User: The target is a barstar domain-containing protein from Snodgrassella, possibly one domain of it: MELKTITLDLSNIKDLDSLYNELSLLFGFPDFCGKNVNALIDCMSGVRFPEEGMTKVNICRDECFMLEIKGLCDAPNEIKNTIIFVIECVNERYLIDKMNPAFLLHLIR

The starting design is a nanobody: DVQLVESGGGLVQPGGSLRLSCAASESIYRSRRLAWYRQGPGEQRELVAVILLSLTTYYADSVKGRFTISRDNAKNMVYLLMSNLRPEDTAVYYCNRGDKPPWGQGTQVTVSS

Structure prediction before any mutation:
Amino acid sequence: MELKTITLDLSNIKDLDSLYNELSLLFGFPDFCGKNVNALIDCMSGVRFPEEGMTKVNICRDECFMLEIKGLCDAPNEIKNTIIFVIECVNERYLIDKMNPAFLLHLIR
Amino acid sequence: DVQLVESGGGLVQPGGSLRLSCAASESIYRSRRLAWYRQGPGEQRELVAVILLSLTTYYADSVKGRFTISRDNAKNMVYLLMSNLRPEDTAVYYCNRGDKPPWGQGTQVTVSS
């Protein structure tokens, strides 16, 4: 399994709007993507399905994102809880589809 | 590999309503994105409405409050309920799983007085 590294730096993320905007920038969500948890899950669940156009940054089915999270420890609880919940939900959707998890978390300072 | 066949178009007066249907040749229950597009005469194809696996929806500003997209995964159907139609809604309407070919034949909606 090949890993593709992408870094989410939480140092300047103080609210959910900033988190949604940063994730949209990192993965290339469509302009219609809403700023809510369900939209994050829907968009990030598409990282292995470039033909559906939910992300511009994609992986193959035999690849996995290594999502490096900088500054998680000092992030507001709402931010860290949202990230963990979204990643868990996305990986569960892949498990239901009988695929390996798409995201692995690597916590850095 | 999924064929999508649009139907339900027609001629209506301004203020009228239509319900478009899109029948899929294969199961769509795991499709993460289903959408309606439209293309007016001499215009580019534009996105009209999106429904996601979570049932979250998006609408173009020009149709917000007037159009409703829905999906029936058990019947492999996508619908577009159009209300309070205006002449500028005149177009061929297409459904698709993404934003790329193949496109179906579409269904013509004509709004004229």

How does it sit on the target?

Advisor: The prediction cannot place it reliably, so none of its residues has a known partner. All structures and binding changes here are computed, and no measurement confirms them. Numbering runs sequentially along each chain, not by an antibody scheme. Each design is compared with the parent sequence, the best so far.

User: What does p.Leu52Ser + p.Tyr58Lys do?

Advisor: It replaces two bulky CDR2 residues with polar ones. Predicted binding is weaker. The nanobody still has no dependable position, so contacts cannot say why.

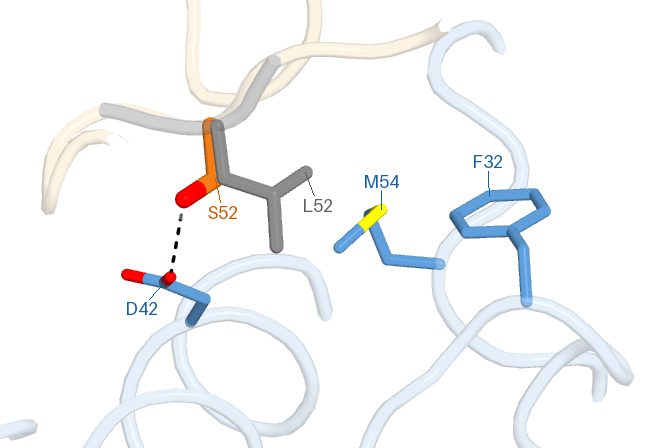
The binder's p.Leu52Ser near target Phe32, Asp42 and Met54, with the old side chain gray, the new one orange and target residues blue. The close-ups each come from a single predicted structure, whose polar contacts are dashed; a bond that most other predictions lack is treated as absent in the text.

User: And p.Arg33Asp + p.Ser54Asp?

Advisor: These put acids into CDR1 and CDR2, making the binder more negative. The pair is predicted to destabilize the complex, and the placement remains uncertain.

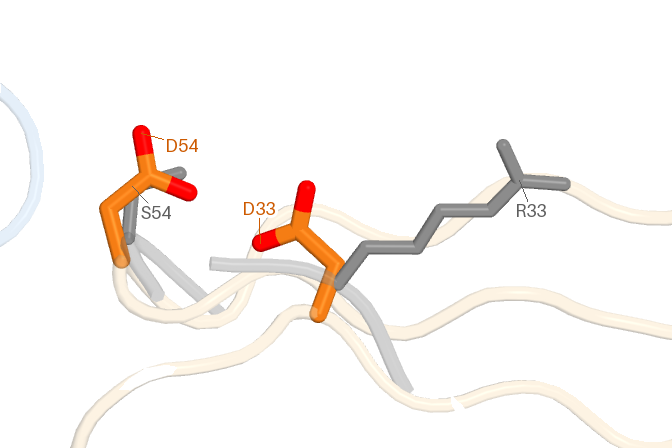
The replacements p.Arg33Asp + p.Ser54Asp, with the old binder laid onto the new pose and no target residue close enough to draw.

User: What about p.Val50Tyr + p.Arg97Val?

Advisor: CDR2 gains an aromatic ring and CDR3 gives up a positive charge. This is expected to hurt, though no trustworthy pose emerges to explain it.

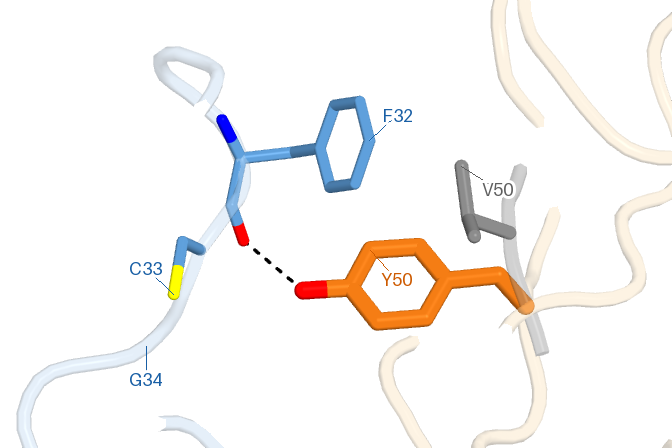
The binder's p.Val50Tyr beside target Phe32, Cys33 and Gly34.

User: How does p.Arg33Asn + p.Leu55Gly fare?

Advisor: It shortens and neutralizes a CDR1 side chain and removes one from CDR2. The result is a predicted loss, with the binder again unplaced.

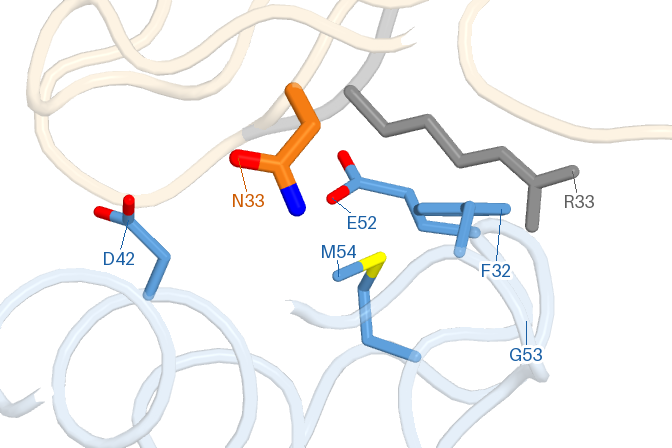
The binder's p.Arg33Asn with target Phe32, Asp42, Glu52 and Met54.

User: What happens with p.Ser31Gly + p.Arg32Asp?

Advisor: Both lie in CDR1, where one adds flexibility and the other reverses a charge. Together they are predicted to be damaging. No interface can be read, so the starting design remains the parent sequence.

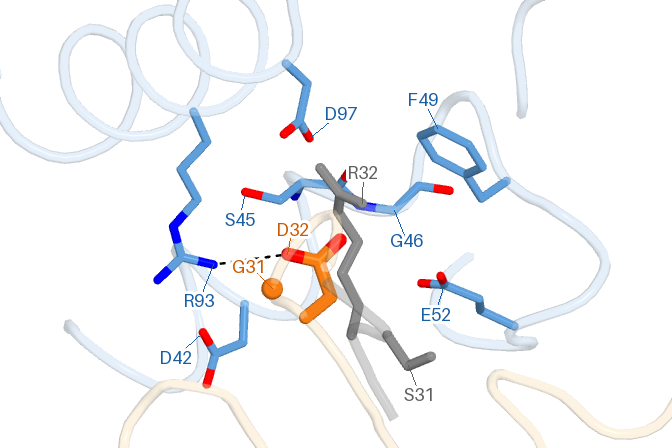
The replacements p.Ser31Gly + p.Arg32Asp near target Ser45, Phe49, Glu52 and Asp97.

User: And p.Arg30Ile + p.Leu53Glu?

Advisor: CDR1 loses a positive charge and CDR2 gains a negative one, at positions without established contacts. Predicted binding is stronger, and this becomes the parent sequence.

A credible pose now appears. Glu53 lies against the target's helical Arg93 and forms a salt bridge with it, although the like-charged target Asp97 is close. Ile30 makes no lasting contact. The bridge may anchor CDR2, or removing Arg30 may matter more; the pair cannot separate these explanations.

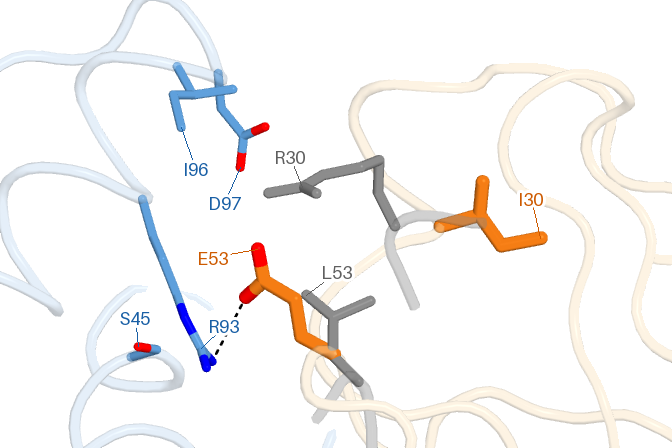
The replacements p.Arg30Ile + p.Leu53Glu with target Ser45, Arg93, Ile96 and Asp97.

User: What does p.Ile28Tyr + p.Arg33Asn do to that parent sequence?

Advisor: In CDR1, Ile28 has no steady partner. Arg33 rests on target Phe32, Glu52 and Met54, and hydrogen-bonds with that glutamate both through its own backbone and to the glutamate's backbone. The design is expected to hurt, and the pose becomes unreliable. Asparagine may be too short to span those partners.

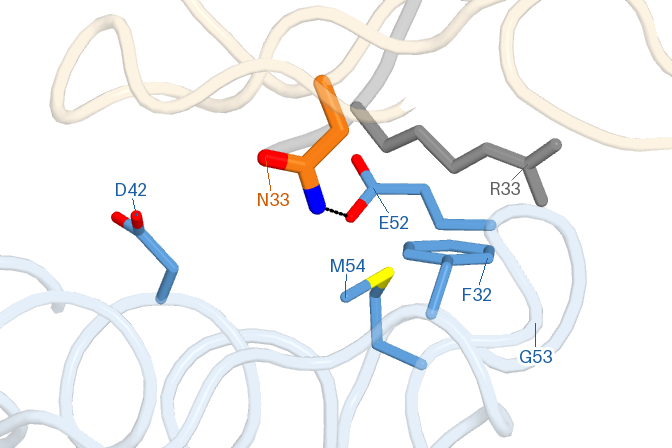
The binder's p.Arg33Asn among target Phe32, Asp42, Glu52 and Met54.

User: What about p.Arg32Thr + p.Arg33His?

Advisor: Besides Arg33, this replaces Arg32, which lies against target Ser45, Phe49 and Glu52, hydrogen-bonds to the serine's backbone and pairs with target Asp97. The predicted loss is large, and no clear pose survives. Removing two long, positive side chains from an acidic surface is a plausible cause.

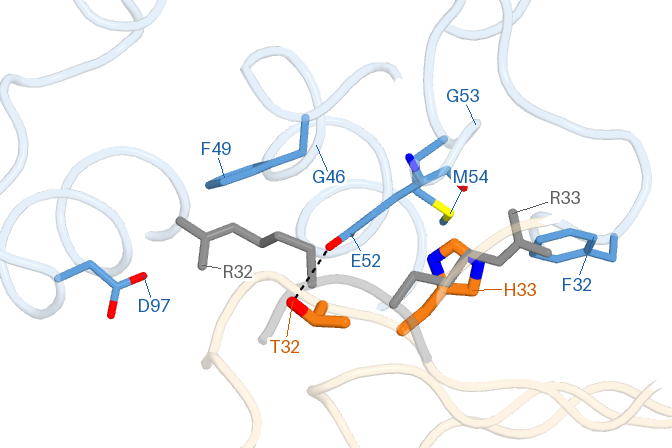
The replacements p.Arg32Thr + p.Arg33His with target Phe32, Phe49, Glu52, Met54 and Asp97.

User: And p.Tyr29Phe + p.Arg32Phe?

Advisor: Tyr29 in CDR1 has no regular contact, while Arg32 has the network just described. The pair is predicted to destabilize the complex severely, leaving the placement uncertain. Phenylalanine can pack, but its ring supplies neither a salt bridge nor a conventional hydrogen bond, which probably matters at binder position 32.

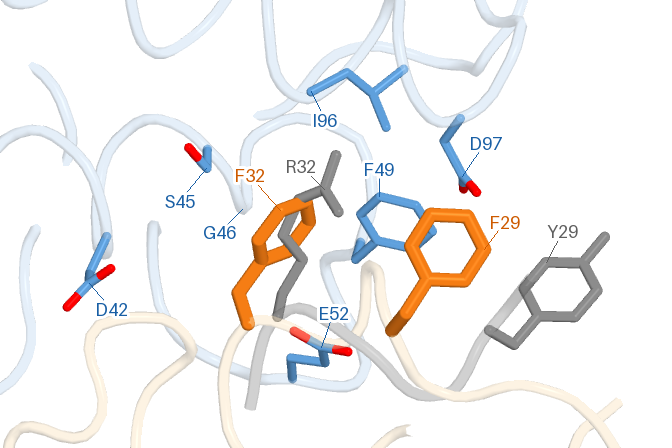
The replacements p.Tyr29Phe + p.Arg32Phe near target Ser45, Phe49, Glu52 and Asp97.

User: How does p.Arg33Gly + p.Leu52Ile compare?

Advisor: Arg33 and the CDR2 residue Leu52 both touch target Met54, and the leucine also meets target Asp42. Predicted binding is much weaker, without a dependable pose. Glycine removes a side chain and isoleucine moves a branch toward the backbone, so either could spoil the packing around the methionine.

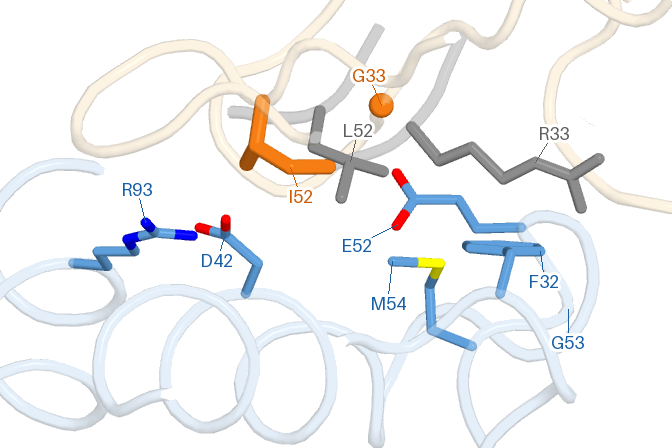
The replacements p.Arg33Gly + p.Leu52Ile with target Phe32, Asp42, Glu52 and Met54.

User: What follows from p.Glu53Leu + p.Ser54Asp?

Advisor: Glu53 pairs with target Arg93, and Ser54 hydrogen-bonds to target Asp42 through both backbone and side chain. The design is predicted to be highly damaging, and the binder cannot be placed. Aspartate would face another acid, a likely repulsion, while leucine gives up the salt bridge.

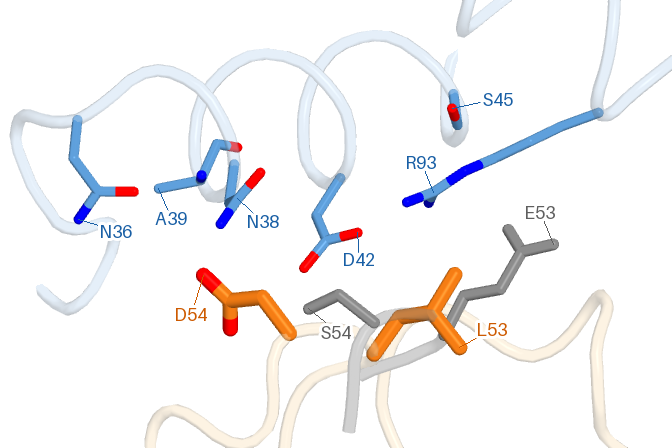
The replacements p.Glu53Leu + p.Ser54Asp near target Asn38, Asp42, Ser45 and Arg93.

User: And p.Leu52Lys + p.Glu53Asn?

Advisor: These CDR2 neighbors cover target Asp42, Met54 and Arg93 between them. Replacing both is expected to hurt greatly, and the pose is again unresolved. Lysine may bring charge into a partly nonpolar spot, and asparagine may fall short of the arginine.

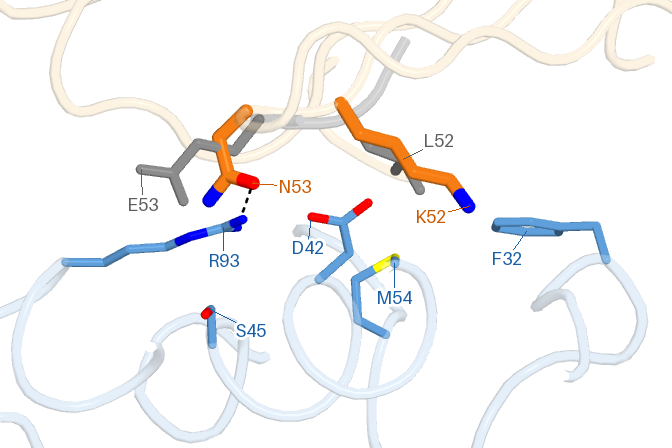
The replacements p.Leu52Lys + p.Glu53Asn with target Phe32, Asp42, Met54 and Arg93.

User: What does p.Val50Ile + p.Glu53Met do?

Advisor: Val50 in CDR2 touches Phe32 in a target loop, and Glu53 bridges to target Arg93 near target Asp97. The pair is predicted to stabilize the complex and becomes the parent sequence.

Ile50 keeps the phenylalanine contact, and Met53 lies along the arginine, so that salt bridge is dispensable here. Binder Tyr58 gains a hydrogen bond to the target's Gly34 backbone, while Arg33 stops packing against target Glu52. Methionine may preserve glutamate's reach without its repulsion, and the larger isoleucine may fit more snugly.

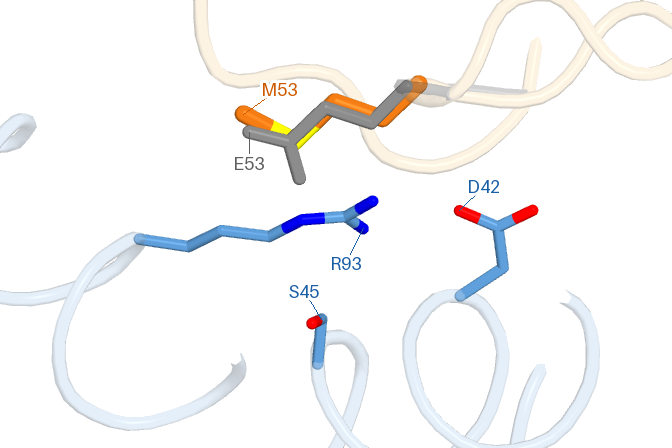
The binder's p.Glu53Met with target Asp42, Ser45 and Arg93.

User: What about p.Arg33Lys + p.Leu52Phe?

Advisor: Arg33 hydrogen-bonds with target Glu52 and touches target Met54, while Leu52 rests on that methionine and target Asp42. The design is predicted to be advantageous and is carried forward.

Lys33 keeps the methionine contact and the bond to the glutamate's backbone, but not the one from its own backbone. Phe52 retains leucine's partners and adds target Phe32. In CDR3, Gly98 gains a backbone-to-backbone hydrogen bond with target Glu51, while Tyr58 loses its bond. The ring probably fills the nonpolar patch better, although neither replacement appears alone.

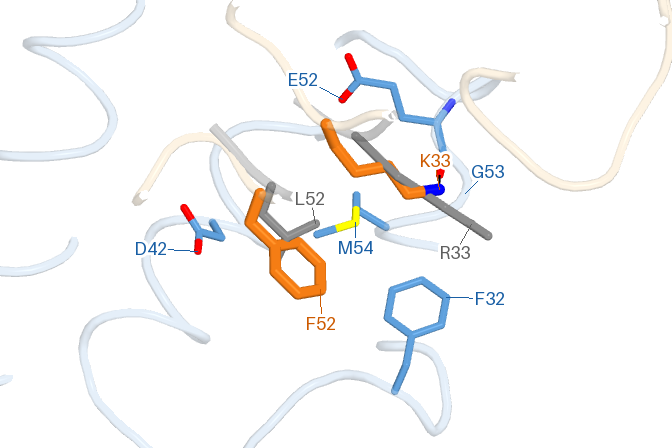
The replacements p.Arg33Lys + p.Leu52Phe with target Phe32, Asp42, Glu52 and Met54.

User: And p.Ile30Arg + p.Lys33Arg?

Advisor: Ile30 has no steady partner, whereas Lys33 meets target Glu52 and Met54. Restoring both starting arginines gives a large predicted loss.

Arg30 forms a salt bridge with target Asp97 but approaches the positive target Arg61. Arg33 keeps lysine's contacts and adds target Phe32. Arg32 switches its salt bridge from target Glu52 to target Asp97, and Gly98 loses its backbone bond. Repulsion and this rearrangement may outweigh the added contacts.

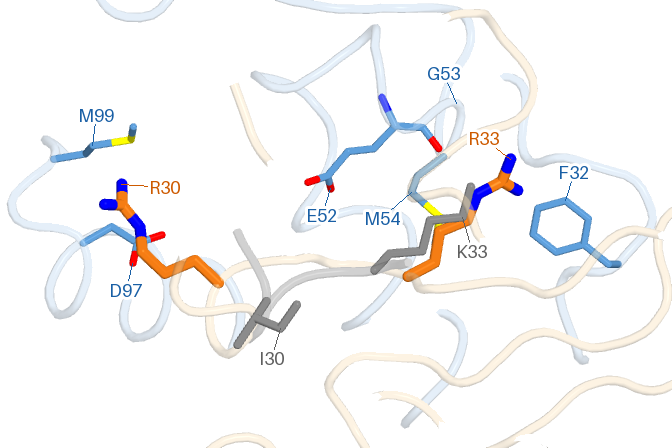
The replacements p.Ile30Arg + p.Lys33Arg near target Phe32, Glu52, Met54 and Asp97.

User: What happens with p.Ile30Arg + p.Asp99Asn?

Advisor: Neither Ile30 nor Asp99 in CDR3 consistently touches the target. Predicted binding is far weaker. Arg30 again pairs with target Asp97 near target Arg61, Arg32 switches partners, and Gly98's bond disappears. Binder Arg97 also stops packing on target Glu51, while Asn99 finds no partner. The recurring pattern suggests that Arg30 unsettles the interface, though Asn99 may contribute.

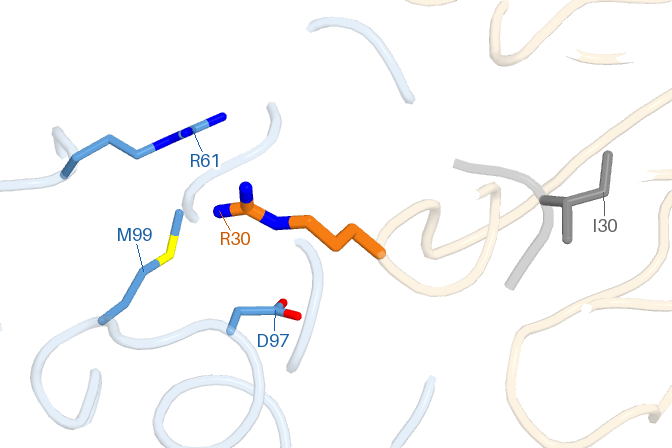
The binder's p.Ile30Arg with target Arg61, Asp97 and Met99, the old binder laid onto the new pose.

User: And p.Thr56Val + p.Asp99Asn?

Advisor: Thr56 in CDR2 only grazes target Asn38 and Asp42, and Asp99 has no steady contact. The pair is predicted to be very damaging, and no reliable pose remains. Such sparse contacts do not explain the size of the loss.

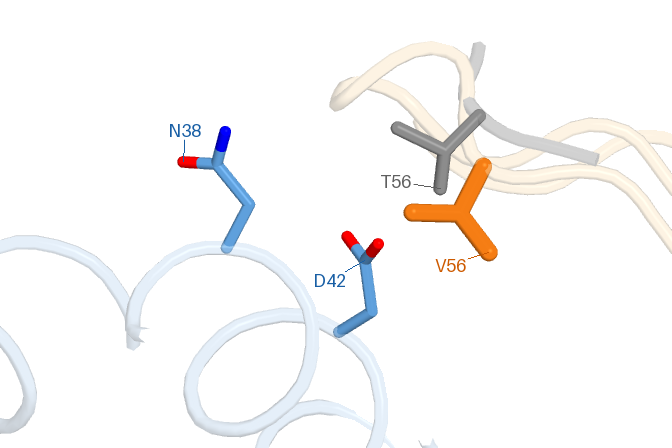
The binder's p.Thr56Val beside target Asn38 and Asp42.

User: Which design is best overall?

Advisor: The one carrying p.Arg30Ile + p.Arg33Lys + p.Val50Ile + p.Leu52Phe + p.Leu53Met relative to the start. Its predicted binding is far stronger, and its modelled interface is moderately confident.

Its sequence is: DVQLVESGGGLVQPGGSLRLSCAASESIYISRKLAWYRQGPGEQRELVAIIFMSLTTYYADSVKGRFTISRDNAKNMVYLLMSNLRPEDTAVYYCNRGDKPPWGQGTQVTVSS

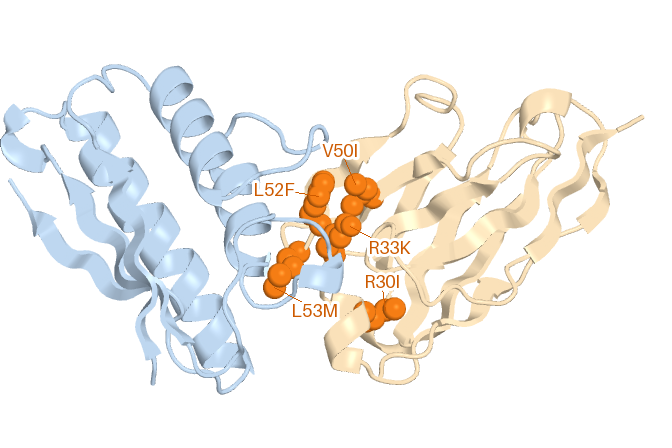
The whole final complex, with the target pale blue, the binder pale orange and side chains that differ from the start as orange spheres.

User: What does this target want from a binder?

Advisor: The predictions favor nonpolar packing flanked by positive side chains. In CDR2, Ile50, Phe52 and Tyr58 gather around target Phe32, with Phe52 also covering target Met54 and Asp42. Long, flexible Met53 suits target Arg93, and small, neutral Ser54 hydrogen-bonds to target Asp42.

The target's acidic Glu51 and Glu52 suit long, basic partners. Binder Arg32 forms a salt bridge with Glu52, Lys33 bonds to its backbone, and Arg97 pairs with both glutamates, supported by Gly98's backbone bond to Glu51.

The predictions disfavor shorter, neutral or acidic residues at binder positions 32 and 33, an acid at 54, and arginine at 30, near target Arg61. Designs with Asn99 also fare poorly, for unclear reasons. Because every replacement comes in a pair, these single-position preferences remain inferences.